User: Which surface of the YdhG-like domain-containing protein does this 93-residue minibinder cover? The two sequences are below.
Target: MSYPTDPRVDDYIDALPQWQREICRAVRDLVHEADPDVVETIKRTNRPYFVLDGNVCALLAAKTHVNVFLYDGAMVPDPEGIITAGHDNKTARTVAFRRDEPINAPALVAMFRQIIANNRAGGWRKLKRDAASG
Starting binder: SEEEKREKLFEKAFEELLKKYAKKFLEDEGGDVKKAVAKVYSMNDKEFGELIESEEVQEIFKKYLGRKLDDENEIYFVIEELKDEVRDKLEDQ

A model of the two together, with the target as the first chain:
């Protein structure tokens, strides 16, 4: 439904080619669906960021695709295999969408919810430490 | 605002990196744009990250921001973004 917006995020998205606007708007809706307390902002290189107790994700529209940067995404299960990059990295993950690629909305919302849950619990390093102890 | 100033400095650091590595990949291929583009397309993010000098990347961020990047997510996303932007910049030549 309706959620609080940052006009700078509106400006970023509104300036994009139509196919990228559609992807960015869809992902924006999904991160807010994941949790109503998500806050929008602009960070480094004028990119939309979505934050709840730490960064959740960020948007980058490149020439041929839109990247959804997943903060600490390595700690998030990906049973449907939607992550497209970062598998060699210990921490970061990316979901890229090209023109006309469908968005797996349930899977993406589930990933955002898990990142938010990890943030609320004190971050992935704390969660890893507690799992090793328990 | 101070936040806007910091974001502009980040952008300047990123643009310096983009110019540097687009030039490097083109020079490495003897000025052959198609070969340079093909080389960047053949790399995954780990391979690209190994070819760019991480110490040099951090020196440029320190030059503009006054400190190195220390968030592993952010460092990786900068590398991934740089790979995409270098490729796109080379293709536009």
């Amino acid at each position: 439904m309706s959620y609080p917006t940052d006009p700078r995020v509106d400006d970023y998205i509104d300036a994009l080619p139509q196919w990228q606007r559609e992807i960015c708007r869809a992902v924006r809706d999904l991160v807010h669906e994941a949790d109503p307390d998500v806050v929008e902002t602009i960070k480094r290189t004028n990119r939309p960021y979505f934050v709840l107790d730490g960064n959740v994700c960020a948007l980058l529209a490149a020439k041929t695709h839109v990247n959804v940067f997943l903060y600490d995404g390595a700690m998030v299960p990906d049973p449907e295999g939607i992550i497209t990059a970062g598998h060699d990295n210990k921490t970061a993950r990316t979901v890229a969408f090209r023109r006309d690629e469908p968005i797996n909305a349930p899977a993406l919302v589930a990933m955002f919810r898990q990142i938010i849950a990890n943030n609320r619990a004190g971050g992935w390093r704390k969660l890893k430490r507690d799992a090793a102890s328990g | 605002s101070e936040e806007e100033k910091r974001e502009k400095l980040f952008e300047k650091a990123f643009e310096e990196l983009l110019k540097k590595y687009a030039k490097k990949f083109l020079e490495d291929e003897g000025g052959d744009v198609k070969k340079a583009v093909a080389k960047v397309y053949s790399m995954n993010d780990k391979e690209f990250g190994e070819l760019i000098e991480s110490e040099e990347v951090q020196e440029i961020f320190k030059k503009y921001l006054g400190r190195k990047l220390d968030d592993e997510n952010e460092i990786y996303f900068v590398i991934e973004e740089l790979k995409d932007e270098v490729r796109d910049k080379l293709e536009d030549q």

Advisor: It covers a strand-rich face of the target plus the loops beside it. The strands present basic K43, R44, R47 and K63, polar H65 and N67, and greasier L60, A62 and F69. Y71, D72 and the loop from G86 to A92 border them. The binder lays helix 1 and the long helix 5 across this face, with K46 of helix 3 near target D88. Many of its contacting side chains are acidic, which suits the basic strands. All structures and outcomes discussed here are computer predictions, not laboratory measurements.

User: Take that starting design as the template. What happens with F10W + E80S + D84H + D88Y, one mutation in helix 1 and three in helix 5?

Advisor: The modelled interaction gets much weaker, and the template stays. In the template, binder F10 packs on target R44, E80 hydrogen-bonds T94, D84 hydrogen-bonds H65 and N67, and D88 reaches K63. The variant has no reliable predicted pose, so its new contacts can't be read. Losing three acids from a face that meets basic residues may contribute, but the four mutations can't be separated.

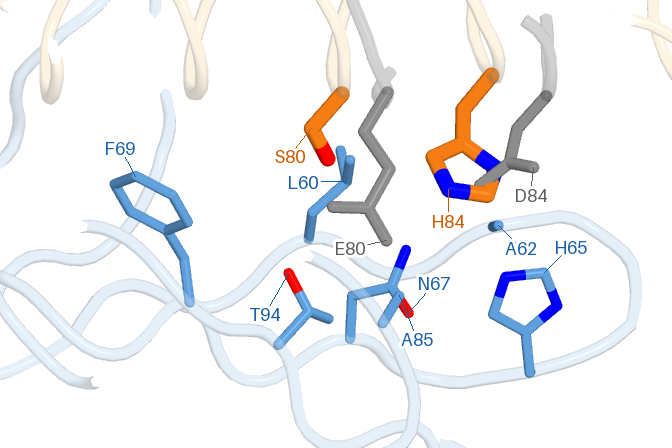
D84H and E80S near target residues H65, N67, F69 and T94, with the old side chains in gray, the new ones in orange and the target's residues in blue. In every panel, a dashed line is a polar contact in that particular model; a bond that most other predictions lack is treated as absent in the text.

User: Next, F10Q + L65W + E74Q. Where do these sit, and how does the design do?

Advisor: It is inferior by the score, so none of the three is kept. F10 is in helix 1, L65 in helix 4 and E74 in helix 5. Q10 still packs on target R44, and residue 65 has no steady contact before or after. E74 packs on R44, whereas Q74 hydrogen-bonds Y49 and Y71 instead. Elsewhere, E72 gains a salt bridge with K90, but E7 loses its hydrogen bonds to the backbone of R44 and T45. That loss may outweigh the gains, though the contacts are mixed.

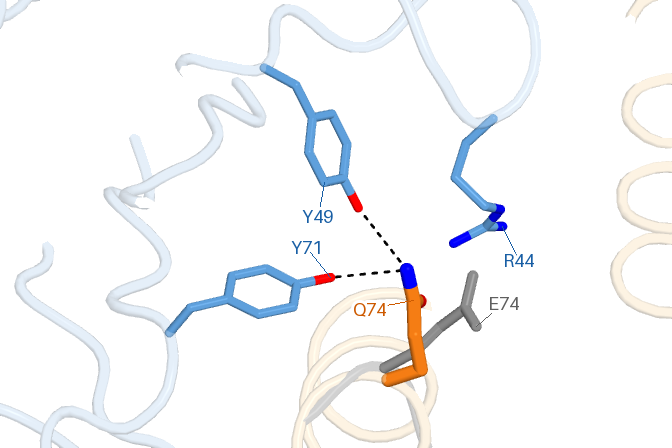
E74Q beside target residues R44, Y49 and Y71.

User: And a single mutation in helix 5, R87H?

Advisor: It is much less likely to bind, by the model, and the template is unchanged. R87 only grazes target T64 and H65, and with H87 the complex can't be placed with confidence. So slight a contact doesn't explain so large a drop, and the cause stays open.

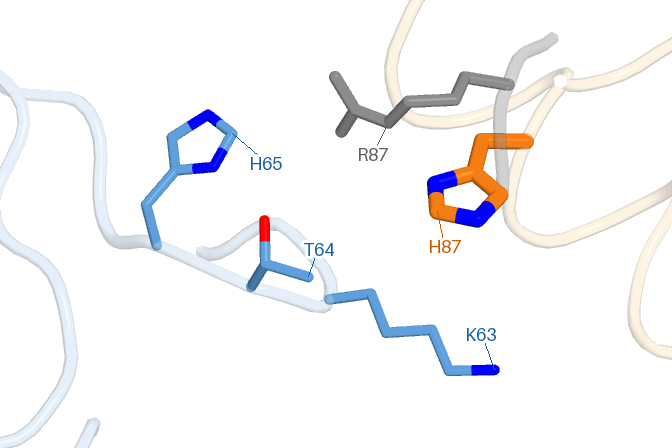
R87H near target residues K63, T64 and H65.

User: What about D84W, also alone in helix 5?

Advisor: D84W underperforms in silico, and D84 stays. The aspartate hydrogen-bonds target H65 and N67; the tryptophan packs on A62 and H65 instead. Y76 picks up contacts with F69 and T94, while E7 loses a hydrogen bond to the backbone of T45 and E74 comes off R44. A plausible reading is that a large, mostly nonpolar ring is a poor replacement for an acid that satisfies two polar neighbours.

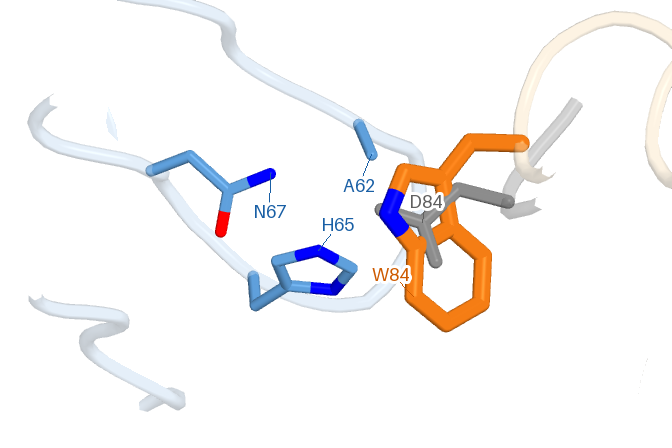
D84W against target residues A62, H65 and N67.

User: Then E72V, near the start of helix 5?

Advisor: By the score it is far inferior, so E72 remains. That glutamate packs on target T91 and hydrogen-bonds it. Valine's side chain can't form a hydrogen bond, which may be why the predicted complex no longer holds together, though without a trustworthy pose this is only an inference.

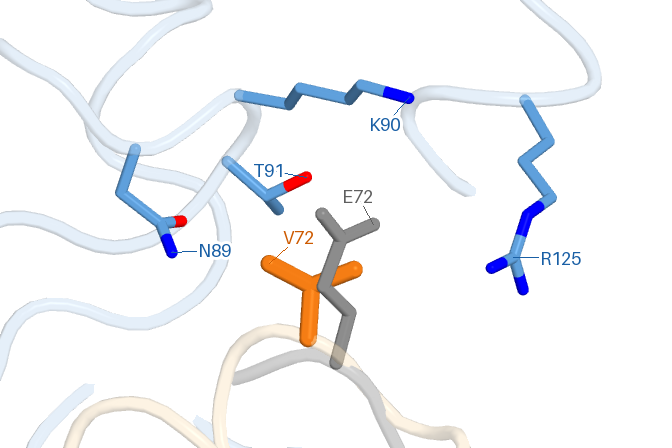
E72V near target residues N89, K90, T91 and R125.

User: How does E72W + N73E + E81P + R87Q fare, with all four in helix 5?

Advisor: The predicted binding is much weaker, and the template stands. N73 hydrogen-bonds D72, both backbone and side chain, and packs on Y71 and A92; E81 makes a salt bridge with R47 and packs on L60. No dependable pose emerges for the variant. Proline tends to disrupt helices, so E81P is a likely contributor, but N73E also sets an acid beside target D72, and the design can't divide the blame.

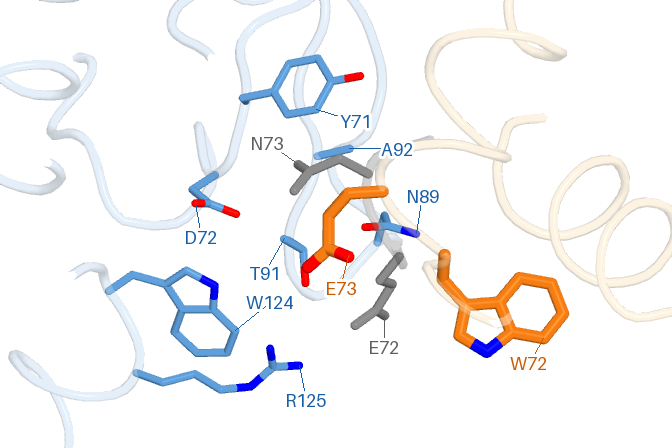
N73E and E72W near target residues Y71, D72, T91 and A92, with the variant laid onto the earlier design's pose.

User: Try N73S + E80N + D84G, again in helix 5.

Advisor: This design underperforms in silico by a wide margin, and nothing is carried forward. The template's side chains here reach D72, T94, and the H65 and N67 pair. Each replacement is shorter, and glycine has no side chain with which to reach H65 or N67. That may cost the interface its polar contacts, but the variant's own pose is too uncertain to check.

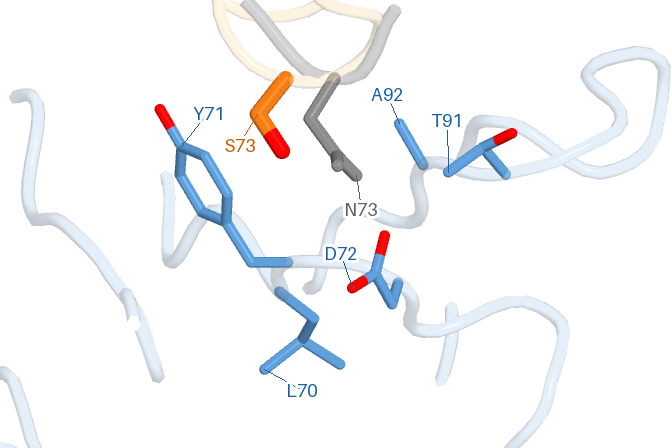
N73S near target residues L70, Y71, D72, T91 and A92, with the variant laid onto the earlier design's pose.

User: Now R6H + D71Q + N73Y + D88W: helix 1, the loop before helix 5, and two sites in helix 5.

Advisor: It is far less likely to bind, by the model, so the template holds. R6 has no steady contact and D71 just brushes target Y71, so the better-connected sites are N73, at D72, and D88, which packs on K63 and hydrogen-bonds its backbone. Swapping D88 for tryptophan removes a negative charge next to a lysine, a possible cause. The model offers no confident placement to test it.

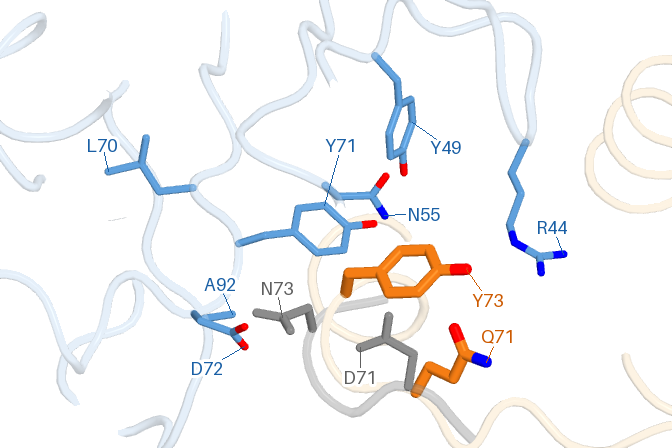
N73Y and D71Q near target residues Y49, Y71, D72 and A92, with the variant laid onto the earlier design's pose.

User: What does E7M do in helix 1?

Advisor: It is superior by the score and becomes the new template, carrying M7. E7 packs on target K43 and hydrogen-bonds the backbone of R44 and T45. M7 gives up those hydrogen bonds and packs on I42, K43 and R44. F14 now packs on T45, and E81 hydrogen-bonds it. Methionine's flexible, nonpolar side chain probably suits the wider packing.

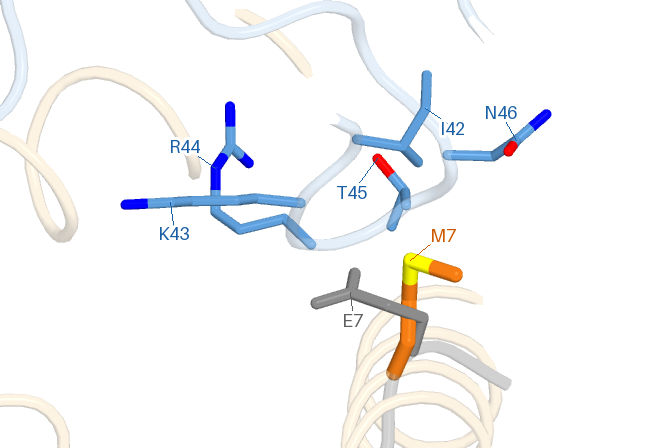
E7M near target residues I42, K43, R44 and T45.

User: On that template, how about E72D + E80S + E85D in helix 5?

Advisor: The modelled interaction gets weaker, and the M7 template is kept. D72 actually gains a salt bridge with target K90 and a hydrogen bond to T91. However, S80 barely meets F69, where E80 also held T94, and D85 loses E85's salt bridge with R47. E11, E74 and D88 lose contacts too. The shorter side chains at 80 and 85 may simply fall short, though the three mutations came together.

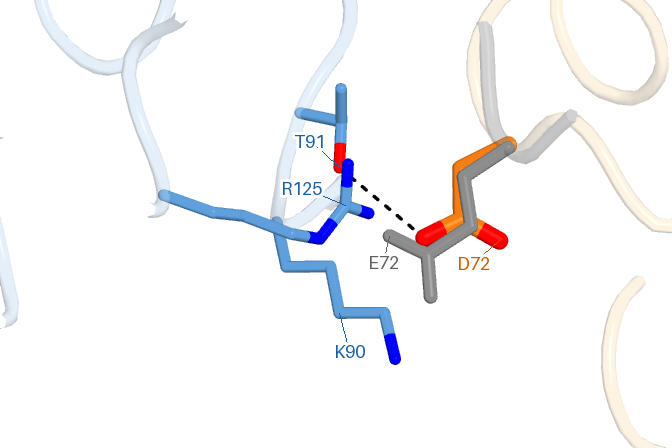
E72D near target residues K90, T91 and R125.

User: And Y76D by itself, in the middle of helix 5?

Advisor: Y76D is much inferior by the score, so Y76 stays. The tyrosine packs on target G86, N89 and A92 and hydrogen-bonds the backbone of G86. D76 loses G86 but hydrogen-bonds the backbone of T91 and A92 and still packs on N89 and A92. E72 and E80 even gain partners, in R125 and N89. These contacts don't account for so large a fall.

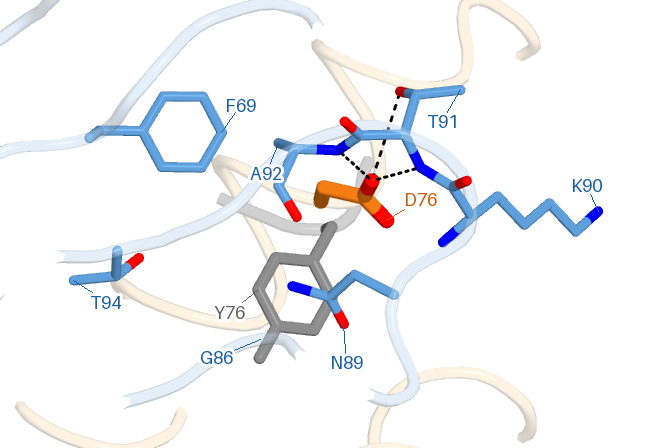
Y76D near target residues F69, G86, N89, T91 and A92.

User: M7E + V40I + F77Y next. That restores the glutamate in helix 1 and changes one site each in helices 2 and 5.

Advisor: This one outperforms the template in silico, and all three mutations are carried forward. E7 packs on target K43, hydrogen-bonds the backbone of R44 and forms a salt bridge with R44. Residue 40 makes no steady contact either way. F77 packs on F69, L70, Y71 and A92; Y77 shifts toward R44, T45, Y49 and L60, keeps F69 and hydrogen-bonds T45. E80 loses T94, but E74 gains a salt bridge with R44. Added opposite charges around R44 may help, with no single mutation isolated.

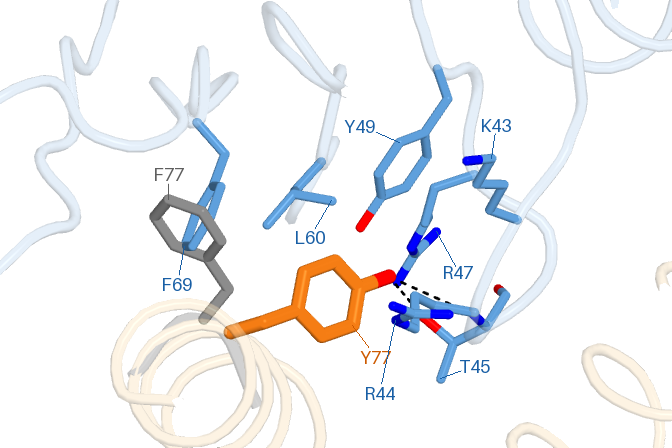
F77Y near target residues R44, T45, Y49, L60 and F69.

User: From there, E7W + F10D in helix 1 and E81Y in helix 5?

Advisor: Its predicted binding is much weaker, and the template stays. E7 pairs with target R44, F10 packs on R44 and T45, and E81 pairs with R47 while hydrogen-bonding T45. The variant's pose is unreliable. Exchanging two acids that face arginines for aromatics could remove useful charge pairing, but F10D changes the same region at once.

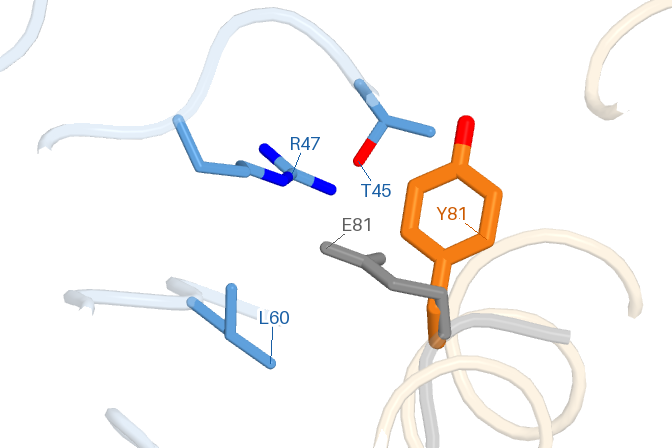
E81Y near target residues T45, R47 and L60, with the variant laid onto the earlier design's pose.

User: What of D45L + E72L + N73L in helices 3 and 5, with E81D?

Advisor: It underperforms heavily in silico; none of it is retained. D45 hardly meets target G86, but E72 packs on K90 and T91, N73 hydrogen-bonds D72 and T91, and E81 pairs with R47. Leucine side chains can't hydrogen-bond, so the mutations probably strip polar contacts from this edge. The model finds no pose firm enough to confirm that.

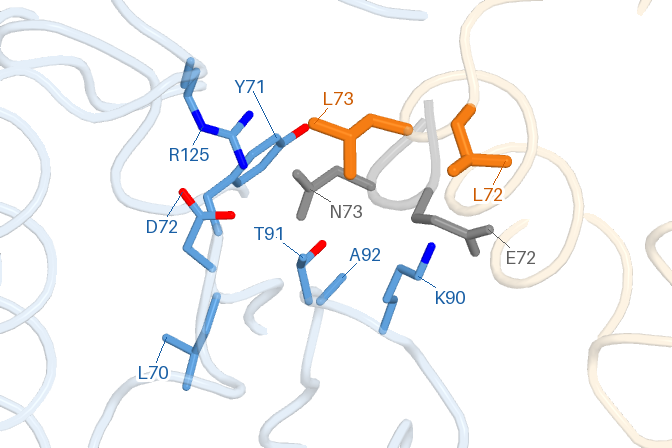
N73L and E72L near target residues Y71, D72, K90, T91 and A92.

User: F10V + Y77F + D92E: one in helix 1, two in helix 5?

Advisor: By the model it is far less likely to bind, so F10, Y77 and D92 stay. V10 only skims target R44, F77 returns to F69, Y71 and A92, and E92 loses D92's salt bridge with K63. E11 gains salt bridges with R44 and R47, yet E7 loses its own with R44. Valine's smaller side chain may leave the helix 1 contact thin, but the effects are combined.

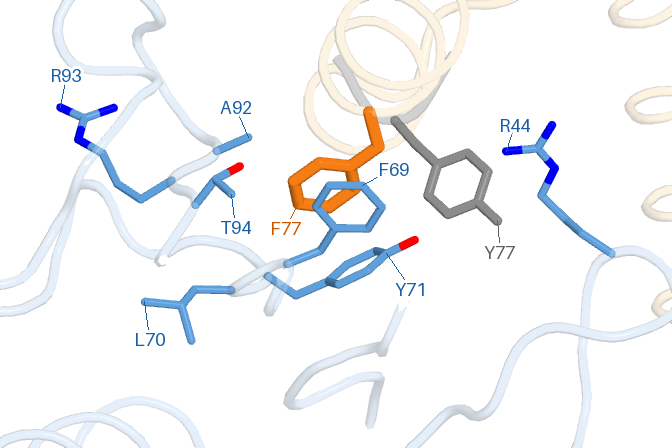
Y77F near target residues R44, F69, Y71 and A92.

User: And E11R + E72I + E74D?

Advisor: The score puts it far below the template, which is unchanged. In helix 1, E11 packs on target T45; in helix 5, E72 packs on K90 and T91, and E74 forms a salt bridge with R44. R11 would bring positive charge to an already basic patch, a likely source of repulsion. With no settled pose, the shares of the three mutations remain unknown.

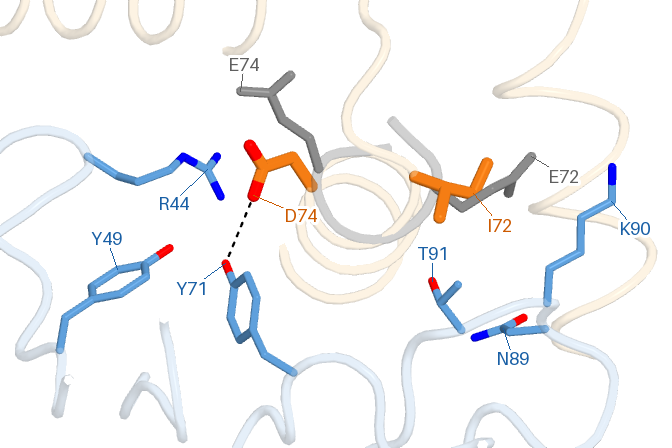
E72I and E74D near target residues R44, Y49, K90 and T91.

User: Finally for this template, D45N + N73R + Y76D + Y77F, in helices 3 and 5?

Advisor: The modelled interaction gets stronger, and all four mutations are carried forward. N45 packs on target D88 and N89 and hydrogen-bonds both, using its own backbone for D88. R73 forms a salt bridge with D72 and packs on Y71 and T91. D76 hydrogen-bonds T91 and the backbone of A92, and F77 keeps R44, Y49, L60 and F69 but gives up T45. Placing positive R73 against negative D72 is a plausible benefit. Y76D does badly alone in an earlier template, so its effect seems to depend on context.

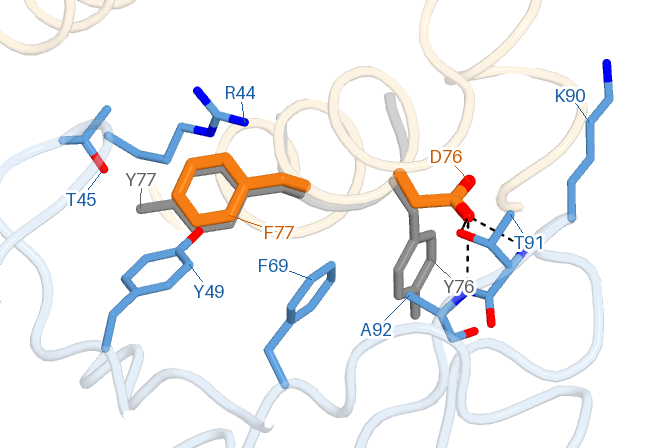
Y77F and Y76D near target residues R44, Y49, F69, T91 and A92.

User: Which design is best overall, and how does it compare with the start?

Advisor: The last one, which the model ranks far above the starting design. It differs from the start by V40I, D45N, N73R and Y76D; positions 7 and 77 are back to E and F.
Best design: SEEEKREKLFEKAFEELLKKYAKKFLEDEGGDVKKAVAKIYSMNNKEFGELIESEEVQEIFKKYLGRKLDDEREIDFVIEELKDEVRDKLEDQ

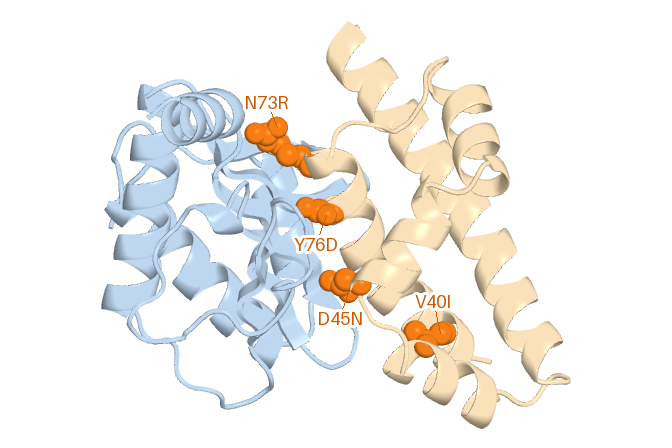
The whole final complex, with the target in pale blue, the binder in pale orange, and the side chains that differ from the start as orange spheres.

User: So what does this target want from a binder?

Advisor: The predictions favor acids over the basic strands: E74 and E7 at target R44, E81 and E85 at R47, and D88 and D92 at K63. Position 7 also accepts methionine in one template, so charge there is not essential. D84 is best kept for H65 and N67, since tryptophan alone does worse there.

At position 10, phenylalanine packs on R44 and T45, and every design that replaces it scores lower, though always alongside other mutations. Position 77 wants an aromatic: both F and Y appear in improved designs, covering F69 and its neighbours.

Along the loop edge, E72 looks worth keeping near K90 and T91; valine alone is much worse, and other replacements fail in combinations. Arginine at 73 suits D72, and asparagine at 45 suits D88 and N89, but both arrive together with D76, so their separate value is unproven.

What to avoid, by these predictions, is trading the acids for bulky or nonpolar side chains, adding positive charge near R44, or putting proline or glycine in helix 5. These last cautions rest on combined mutations. R87 is also best left alone, although its contacts don't show why.